A lone tyrosine sits on a loop among the glutamates, aspartates and glutamines of one patch of a toxin from the Terrabacteria group. That polar, acidic patch is our target site, and the binder is a nanobody. Everything said here about binding, structures and outcomes alike, comes from computer prediction rather than measurement.

The target sequence, possibly one domain of the toxin: MYKLKPEPQFKKDYRQLKRVHPELINDLMQALEQLQINGIVNQEYQPHVLKNRGGNYNGHYEFHLLDGKVDILVIYMPHKTNPVIRLVRIGGHDELFHGSLN

The starting nanobody: QVQLQESGGGLVQPGGSLRLSCAASGFTFSQYRMYWVRQAPEKGLEWVSTIRSSGRIKYYKDSVKGRFTVSRDNAKNTLYLQMNSLKPEDAAQYYCAKSSGGGRPDRVDPDSRGQGTQVTVSS

Predicted complex (target, then binder):
Amino acid sequence: MYKLKPEPQFKKDYRQLKRVHPELINDLMQALEQLQINGIVNQEYQPHVLKNRGGNYNGHYEFHLLDGKVDILVIYMPHKTNPVIRLVRIGGHDELFHGSLN
Amino acid sequence: QVQLQESGGGLVQPGGSLRLSCAASGFTFSQYRMYWVRQAPEKGLEWVSTIRSSGRIKYYKDSVKGRFTVSRDNAKNTLYLQMNSLKPEDAAQYYCAKSSGGGRPDRVDPDSRGQGTQVTVSS
Repeated sequence: MYKLKPEPQFKKDYRQLKRVHPELINDLMQALEQLQINGIVNQEYQPHVLKNRGGNYNGHYEFHLLDGKVDILVIYMPHKTNPVIRLVRIGGHDELFHGSLN
Repeated sequence: QVQLQESGGGLVQPGGSLRLSCAASGFTFSQYRMYWVRQAPEKGLEWVSTIRSSGRIKYYKDSVKGRFTVSRDNAKNTLYLQMNSLKPEDAAQYYCAKSSGGGRPDRVDPDSRGQGTQVTVSS
């Protein structure tokens, strides 16, 4: 079991997601449940480490919410040694990276 | 190597029922969203149903809602489609499918599918 620690901006991002894309909330909750139980999400979420193009998030982990019309990313960072995962951001590609990817 | 093998098709009268199965191997089945798609003669590939990796979230084409039920058994690496109240327009080759990509659950873009199983509904 992992402890999920949402950062303040993640909480703001979550509220925005709930307002703008409420159809993705069930998927988000299931992905967070997998993180809490297993420390990873299932491969359908395309989890990976951000490299080269993540900007300030290089070295962080990301996955993609599914079943929506838009590509919504979740950024998180596991603690190196403790069973703790910081939840960092939720948002669209351009919103999170301001076009720095590609 | 991803392998998907469908079975359970056959000939049925209108109003009848069939249960399709799909045996999966060569990948970690429990990690992926899975699909049922179908193709009738002179028609393109048509999306039928999608089920998320946990088996708890399911989607159906409108014309099959209430008649078809998708399910999965992750311990047996098997995907199912229970088809009830079959109609002539349901006659098709049925495929189970896997996609590596994300996106809408109702879009057909499989990276793997099996050889299919034929469903025939006699009038």

Residues are numbered sequentially along each chain, not by an antibody scheme. At the start, the nanobody's CDR1 loop lies along target N42, Q43 and E44. In CDR2, R52 forms salt bridges with target D27, E44 and D67, and R56 pairs with target E33. CDR3 rests against target D67 and K69. Each variant is built on and compared with the template, meaning the best design so far.

Q: What do the swaps Y32N and R33A do in CDR1?

A: Predicted affinity is higher. Y32 had leaned on target Q43, while R33 had a salt bridge to target D67 and a backbone hydrogen bond to target E44. The smaller N32 and A33 only graze E44. The nanobody shifts, so its Q31 loses much of its contact with the target's N42 to E44 stretch, but its W47 settles against target D67 and G68, and its T50 hydrogen bonds to the D67 backbone. This new seating may explain the gain, though neither swap can be credited alone. Both join the template.

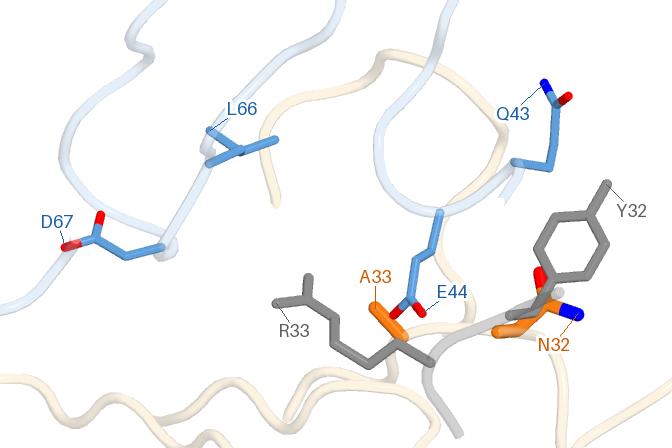
Y32N and R33A near target Q43, E44, L66 and D67, with old side chains in gray, new ones in orange and target residues in blue. Dashes in these pictures mark polar contacts in a single prediction; the text follows the consensus of the predictions, so the two can differ.

Q: How does I57Y, in CDR2, fare?

A: It is a far poorer predicted binder. I57 lies against D27 and Q30 on a target helix. The tyrosine contacts N26 and Q30 instead, and even hydrogen bonds to Q30. A bulky ring probably fits this surface less well than a compact aliphatic side chain, despite the extra bond. The template keeps I57.

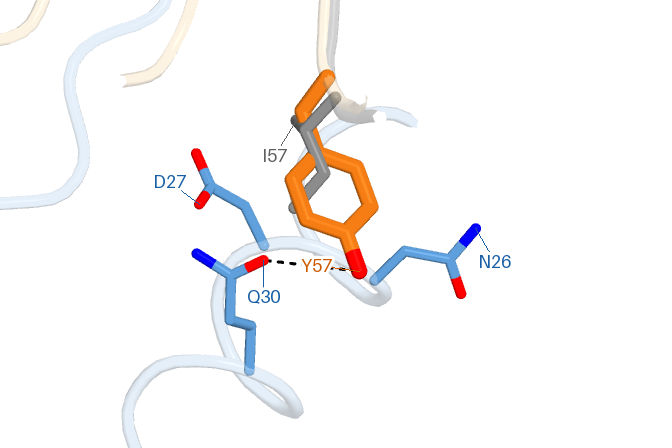
I57Y beside target N26, D27 and Q30.

Q: What about I57K with Y59H, also in CDR2?

A: The variant underperforms badly in silico and is dropped. In the template, I57 meets target D27 and Q30, while Y59 nestles among target E23, L24, D27 and D67 and hydrogen bonds to D27. The variant cannot be placed reliably, so its contacts are unknown. Lysine might seem a natural partner for an acidic patch, but charge apparently does not make up for what this pair removes.

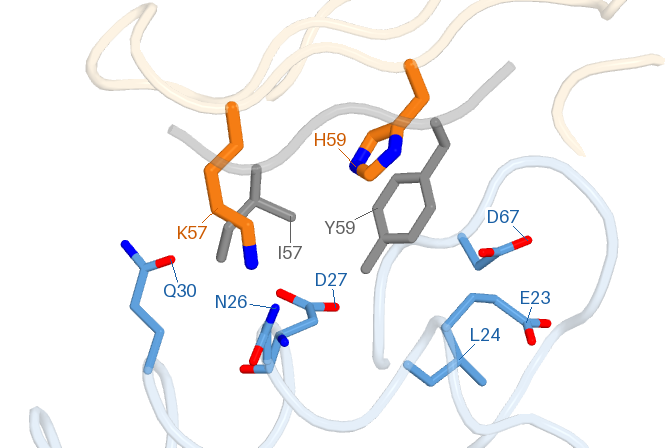
I57K and Y59H with target E23, L24, N26, D27, Q30 and D67.

Q: What happens with A33N in CDR1?

A: Predicted affinity is much lower, so A33 stays. The alanine just brushes target E44, and with asparagine no dependable binding mode emerges. The contacts do not explain so large a loss. Size alone is an unlikely reason, since the starting design accommodates arginine here.

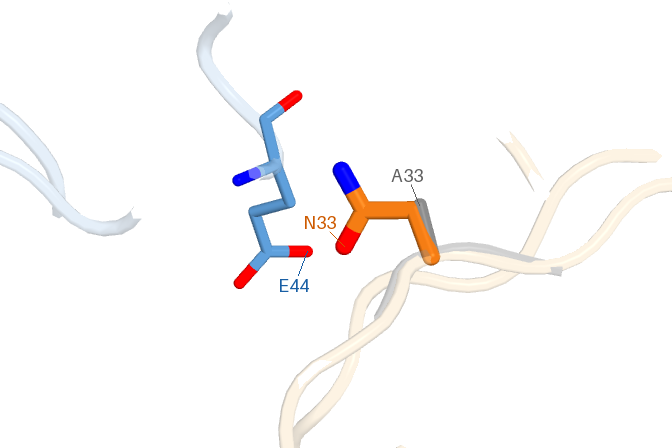
A33N near target E44, with the variant laid onto the template's pose.

Q: How do the CDR2 swaps R52K and I57K compare with the template?

A: They are expected to reduce affinity sharply, and neither is kept. R52 bridges target D27 and E44, lies against target Y45 and hydrogen bonds to the E44 backbone, while I57 covers target D27 and Q30. The variant's placement is uncertain. Lysine keeps the charge of arginine but lacks its flat guanidinium group, which can engage several partners at once. That may matter, although I57K could also be responsible.

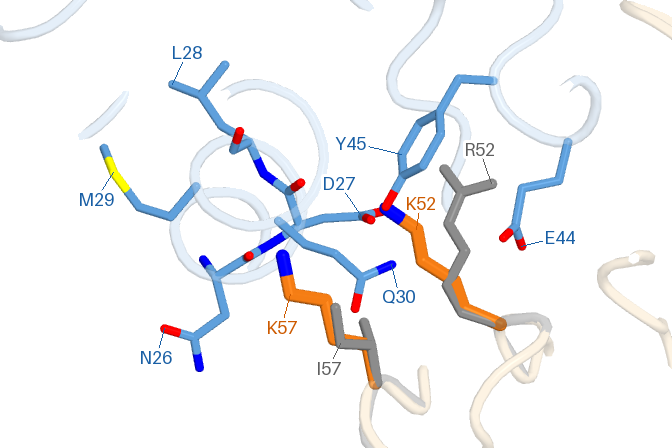
R52K and I57K laid onto the template's pose, near target D27, Q30, E44 and Y45.

Q: What comes of Y35F in CDR1, together with R52S and S53I in CDR2?

A: The result is a much poorer predicted binder, and the template stands. The nanobody docks differently. S52 hydrogen bonds to target E33 in place of the arginine's salt bridges to D27 and E44. I53 gives up the serine's hydrogen bonds to target E44, touches target Q34 and I37, and bonds to E33 through its backbone. F35 loses the tyrosine's faint contact with target L66. Removing the polar links to E44 plausibly unseats CDR2.

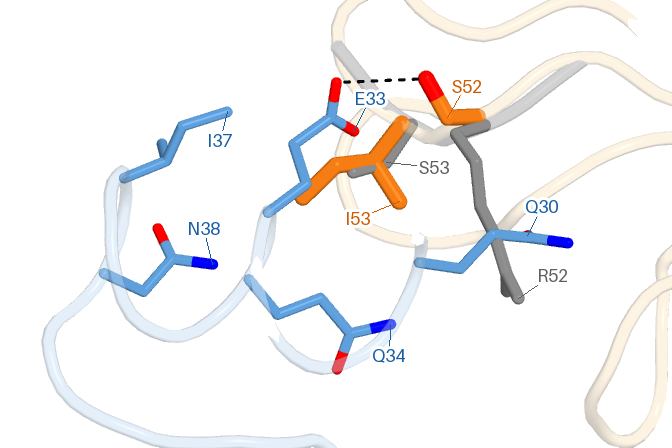
R52S and S53I near target Q30, E33, Q34 and I37, with the old binder laid onto the new pose.

Q: Over in CDR3, what is the effect of G102Y and G103N?

A: Predicted affinity is about the same. The glycines only skim target Q46 and, for G103, L66. Y102 likewise skims target Q46 and D71, and N103 finds no lasting partner. The nanobody's S54 gains a hydrogen bond to target Q30, but the new side chains appear to add little. The template is unchanged.

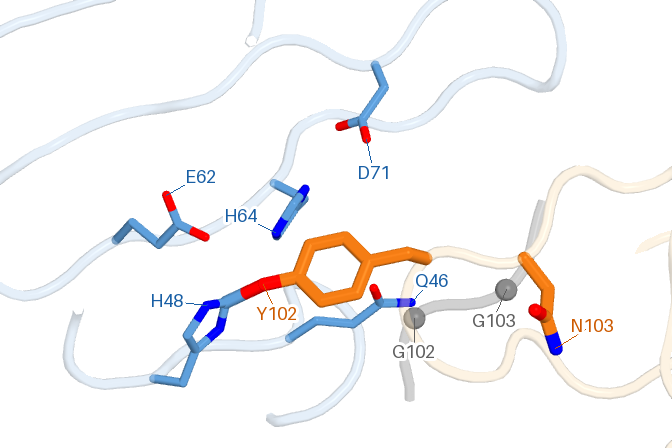
G102Y and G103N with target Q46, H48, E62, H64 and D71.

Q: And G101D, in the same loop?

A: It performs on a par with the template in silico and is not carried forward. Glycine and aspartate both make only glancing contact with target Q46. The position seems peripheral enough to tolerate a negative charge, even against an acidic target.

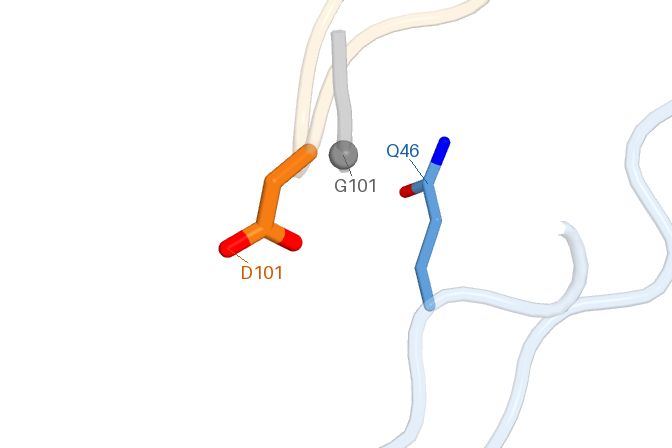
G101D beside target Q46.

Q: Where does Q31T in CDR1 lead when combined with S53L and S54G in CDR2?

A: To lower predicted affinity, so the swaps are discarded. In the template, S53 hydrogen bonds to target E44, Q31 lightly touches target N42 and E44, and S54 grazes target Q30. The variant adopts another orientation, with T31 at target E23 and N26, L53 against target D27, and the G54 backbone bonded to target D67. Leucine, like the earlier isoleucine, has no hydroxyl to offer E44, which may be why both variants move.

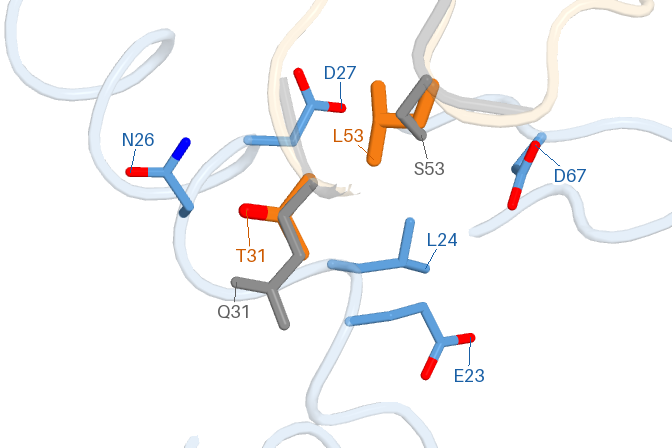
Q31T and S53L near target E23, N26, D27 and D67, with the old binder laid onto the new pose.

Q: What does N32W do in CDR1?

A: It outperforms the template in silico. Where asparagine hardly reaches target E44, tryptophan lies against both Q43 and E44. The nanobody shifts again, giving up the W47 and T50 contacts around target D67, while its Q31 hydrogen bonds to target N42 and the Q43 backbone. The broad indole ring probably suits the methylene stretches of glutamine and glutamate, steadying CDR1 on that loop. W32 enters the template.

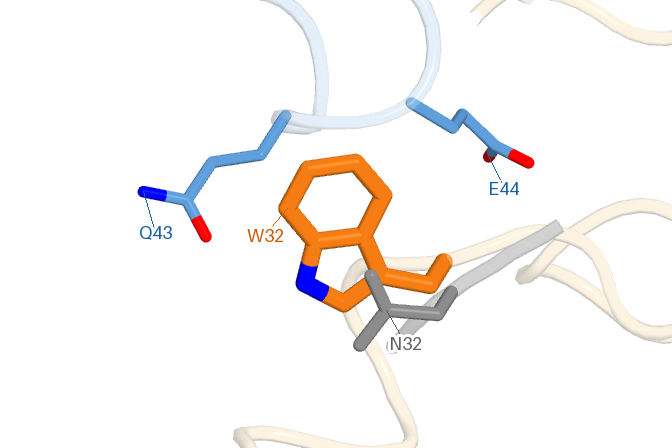
N32W with target Q43 and E44.

Q: How does R52Y in CDR2 fare alongside G103R in CDR3?

A: Predicted affinity falls steeply, and both swaps are left behind. Tyrosine cannot reproduce the salt bridges from R52 to target D27 and E44, and G103 had only light contact with target L65 and L66. No trustworthy complex results. An arginine added in CDR3 does not appear to stand in for the one taken from CDR2.

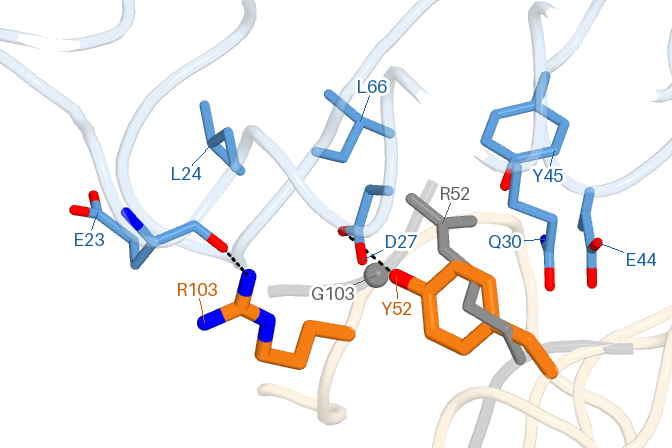
R52Y and G103R with target D27, Q30, E44, Y45 and L66.

Q: What if all three CDRs change, with W32Y, R52D and G102L?

A: This variant is a far poorer predicted binder and is set aside. The template has W32 against target Q43 and E44, R52 between target D27 and E44, and the G102 backbone bonded to target D67. The variant has no clear docking position. An aspartate at 52 would probably be repelled by the target's acids, though the other swaps may contribute.

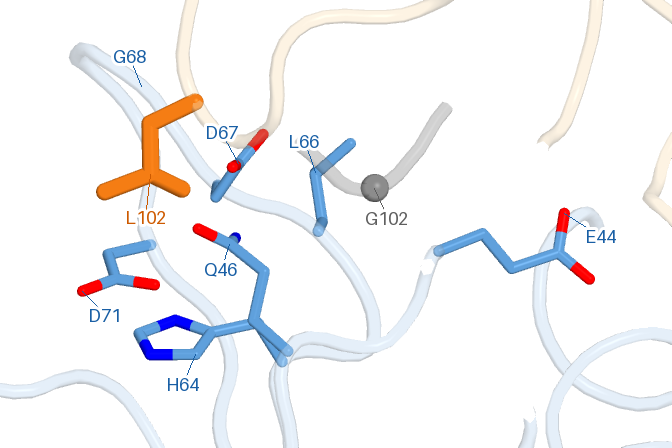
G102L laid onto the template's pose, near target Q46, L66, D67 and G68.

Q: What follows from I57L in CDR2, with G103A and R104K in CDR3?

A: Together they are expected to enhance affinity. L57 covers target N26, D27 and Q30, just as isoleucine did. A103 goes beyond the glycine's light touch, resting on target D67 and forming a backbone-to-backbone hydrogen bond with target L66. Where R104 leaned on L66, the K104 backbone bonds to target D67 and G68. The nanobody's D106 also gains a salt bridge to target K69, while R52 loses its close packing with target D27 and a bond to the target's L65 backbone. A closer fit of CDR3 seems the likeliest cause, but no swap is isolated. All three go into the template.

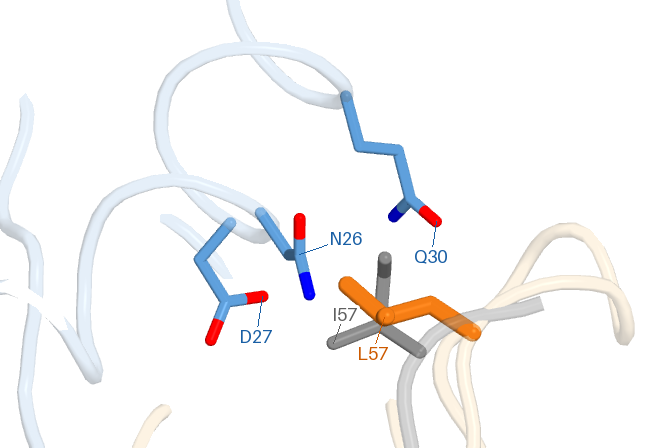
I57L against target N26, D27 and Q30.

Q: What is the verdict on R52V in CDR2 plus G101E in CDR3?

A: The pair underperforms by a wide margin in silico and is not adopted. R52 had paired with target D27 and E44 and rested on Q30 and Y45, whereas G101 merely brushed target E44, Q46 and L66. The new arrangement is unresolved. Since an acid at 101 made little difference on an earlier template, the short, uncharged valine is the stronger suspect.

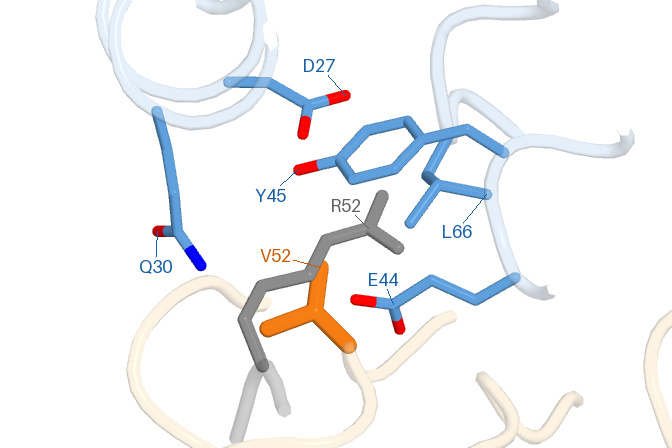
R52V with target D27, Q30, E44, Y45 and L66.

Q: How about W32P in CDR1 and S100Y in CDR3?

A: Predicted affinity is far lower, and the template holds. W32 had covered target Q43 and E44, and the S100 backbone had hydrogen bonded to target Q46. The variant settles into no convincing position. Proline removes the indole surface and restricts the backbone, while tyrosine could crowd CDR3, so either may be at fault.

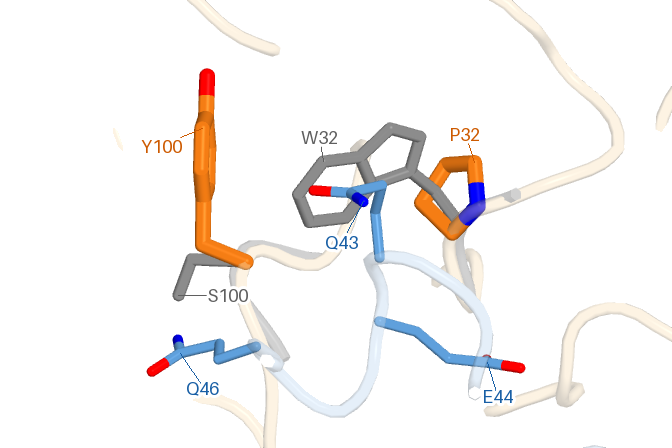
W32P and S100Y laid onto the template's pose, near target Q43, E44 and Q46.

Q: What do R52N and Y59D in CDR2 do with G102A in CDR3?

A: They are expected to reduce affinity greatly, and none is retained. In the template, R52 and Y59 both engage target D27, by salt bridge and hydrogen bond respectively, and G102 scarcely reaches target L66. The variant's contacts cannot be assigned reliably. Removing a positive charge and adding a negative one near D27 probably turns attraction into repulsion.

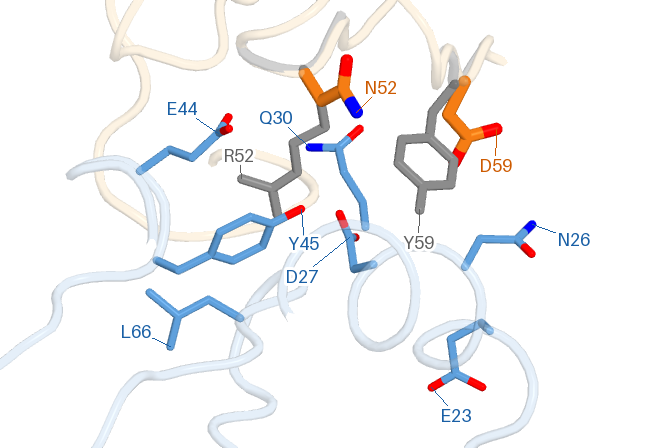
R52N and Y59D laid onto the template's pose, near target E23, D27, Q30, E44 and Y45.

The best design overall carries Y32W, R33A, I57L, G103A and R104K relative to the start. It is a far better predicted binder than the starting nanobody, and its interface is modelled with confidence.

Its sequence: QVQLQESGGGLVQPGGSLRLSCAASGFTFSQWAMYWVRQAPEKGLEWVSTIRSSGRLKYYKDSVKGRFTVSRDNAKNTLYLQMNSLKPEDAAQYYCAKSSGGAKPDRVDPDSRGQGTQVTVSS

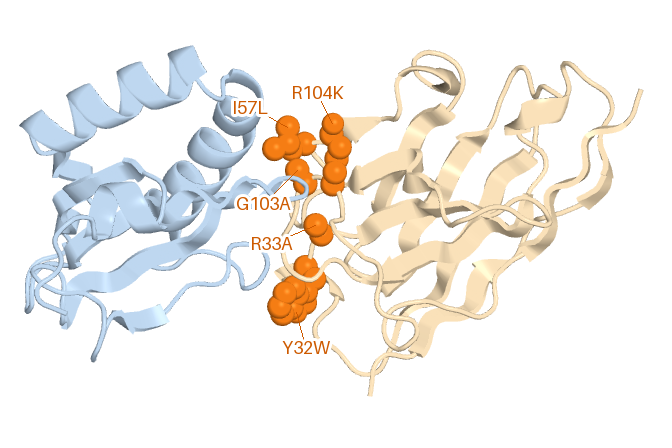
The whole final complex, with the target in pale blue, the binder in pale orange and the side chains that differ from the start as orange spheres.

So what does this target want from a binder? The predictions favor an arginine at nanobody position 52, bridging target D27 and E44 beside Y45. Every variant that replaces it does far worse, although each also carries other swaps. Around it, the favored design uses the hydroxyls of S53, S54 and Y59 to hydrogen bond with target E44, Q30 and D27 respectively, pairs R56 with target E33, and sets leucine or isoleucine at 57 against the target helix.

In CDR1, the predictions favor tryptophan at 32 over target Q43 and E44, flanked by a hydrogen-bonding Q31 and by A33. In CDR3, they favor backbone bonds from A103 and K104 to the target's L66 to G68 stretch, with D106 meeting target K69, while new side chains at 101 and 102 show no benefit. They argue against tyrosine at 57 and asparagine at 33 and, on the evidence of combined swaps, against lysine at 57, hydrophobic residues at 53, proline at 32 and acids facing target D27.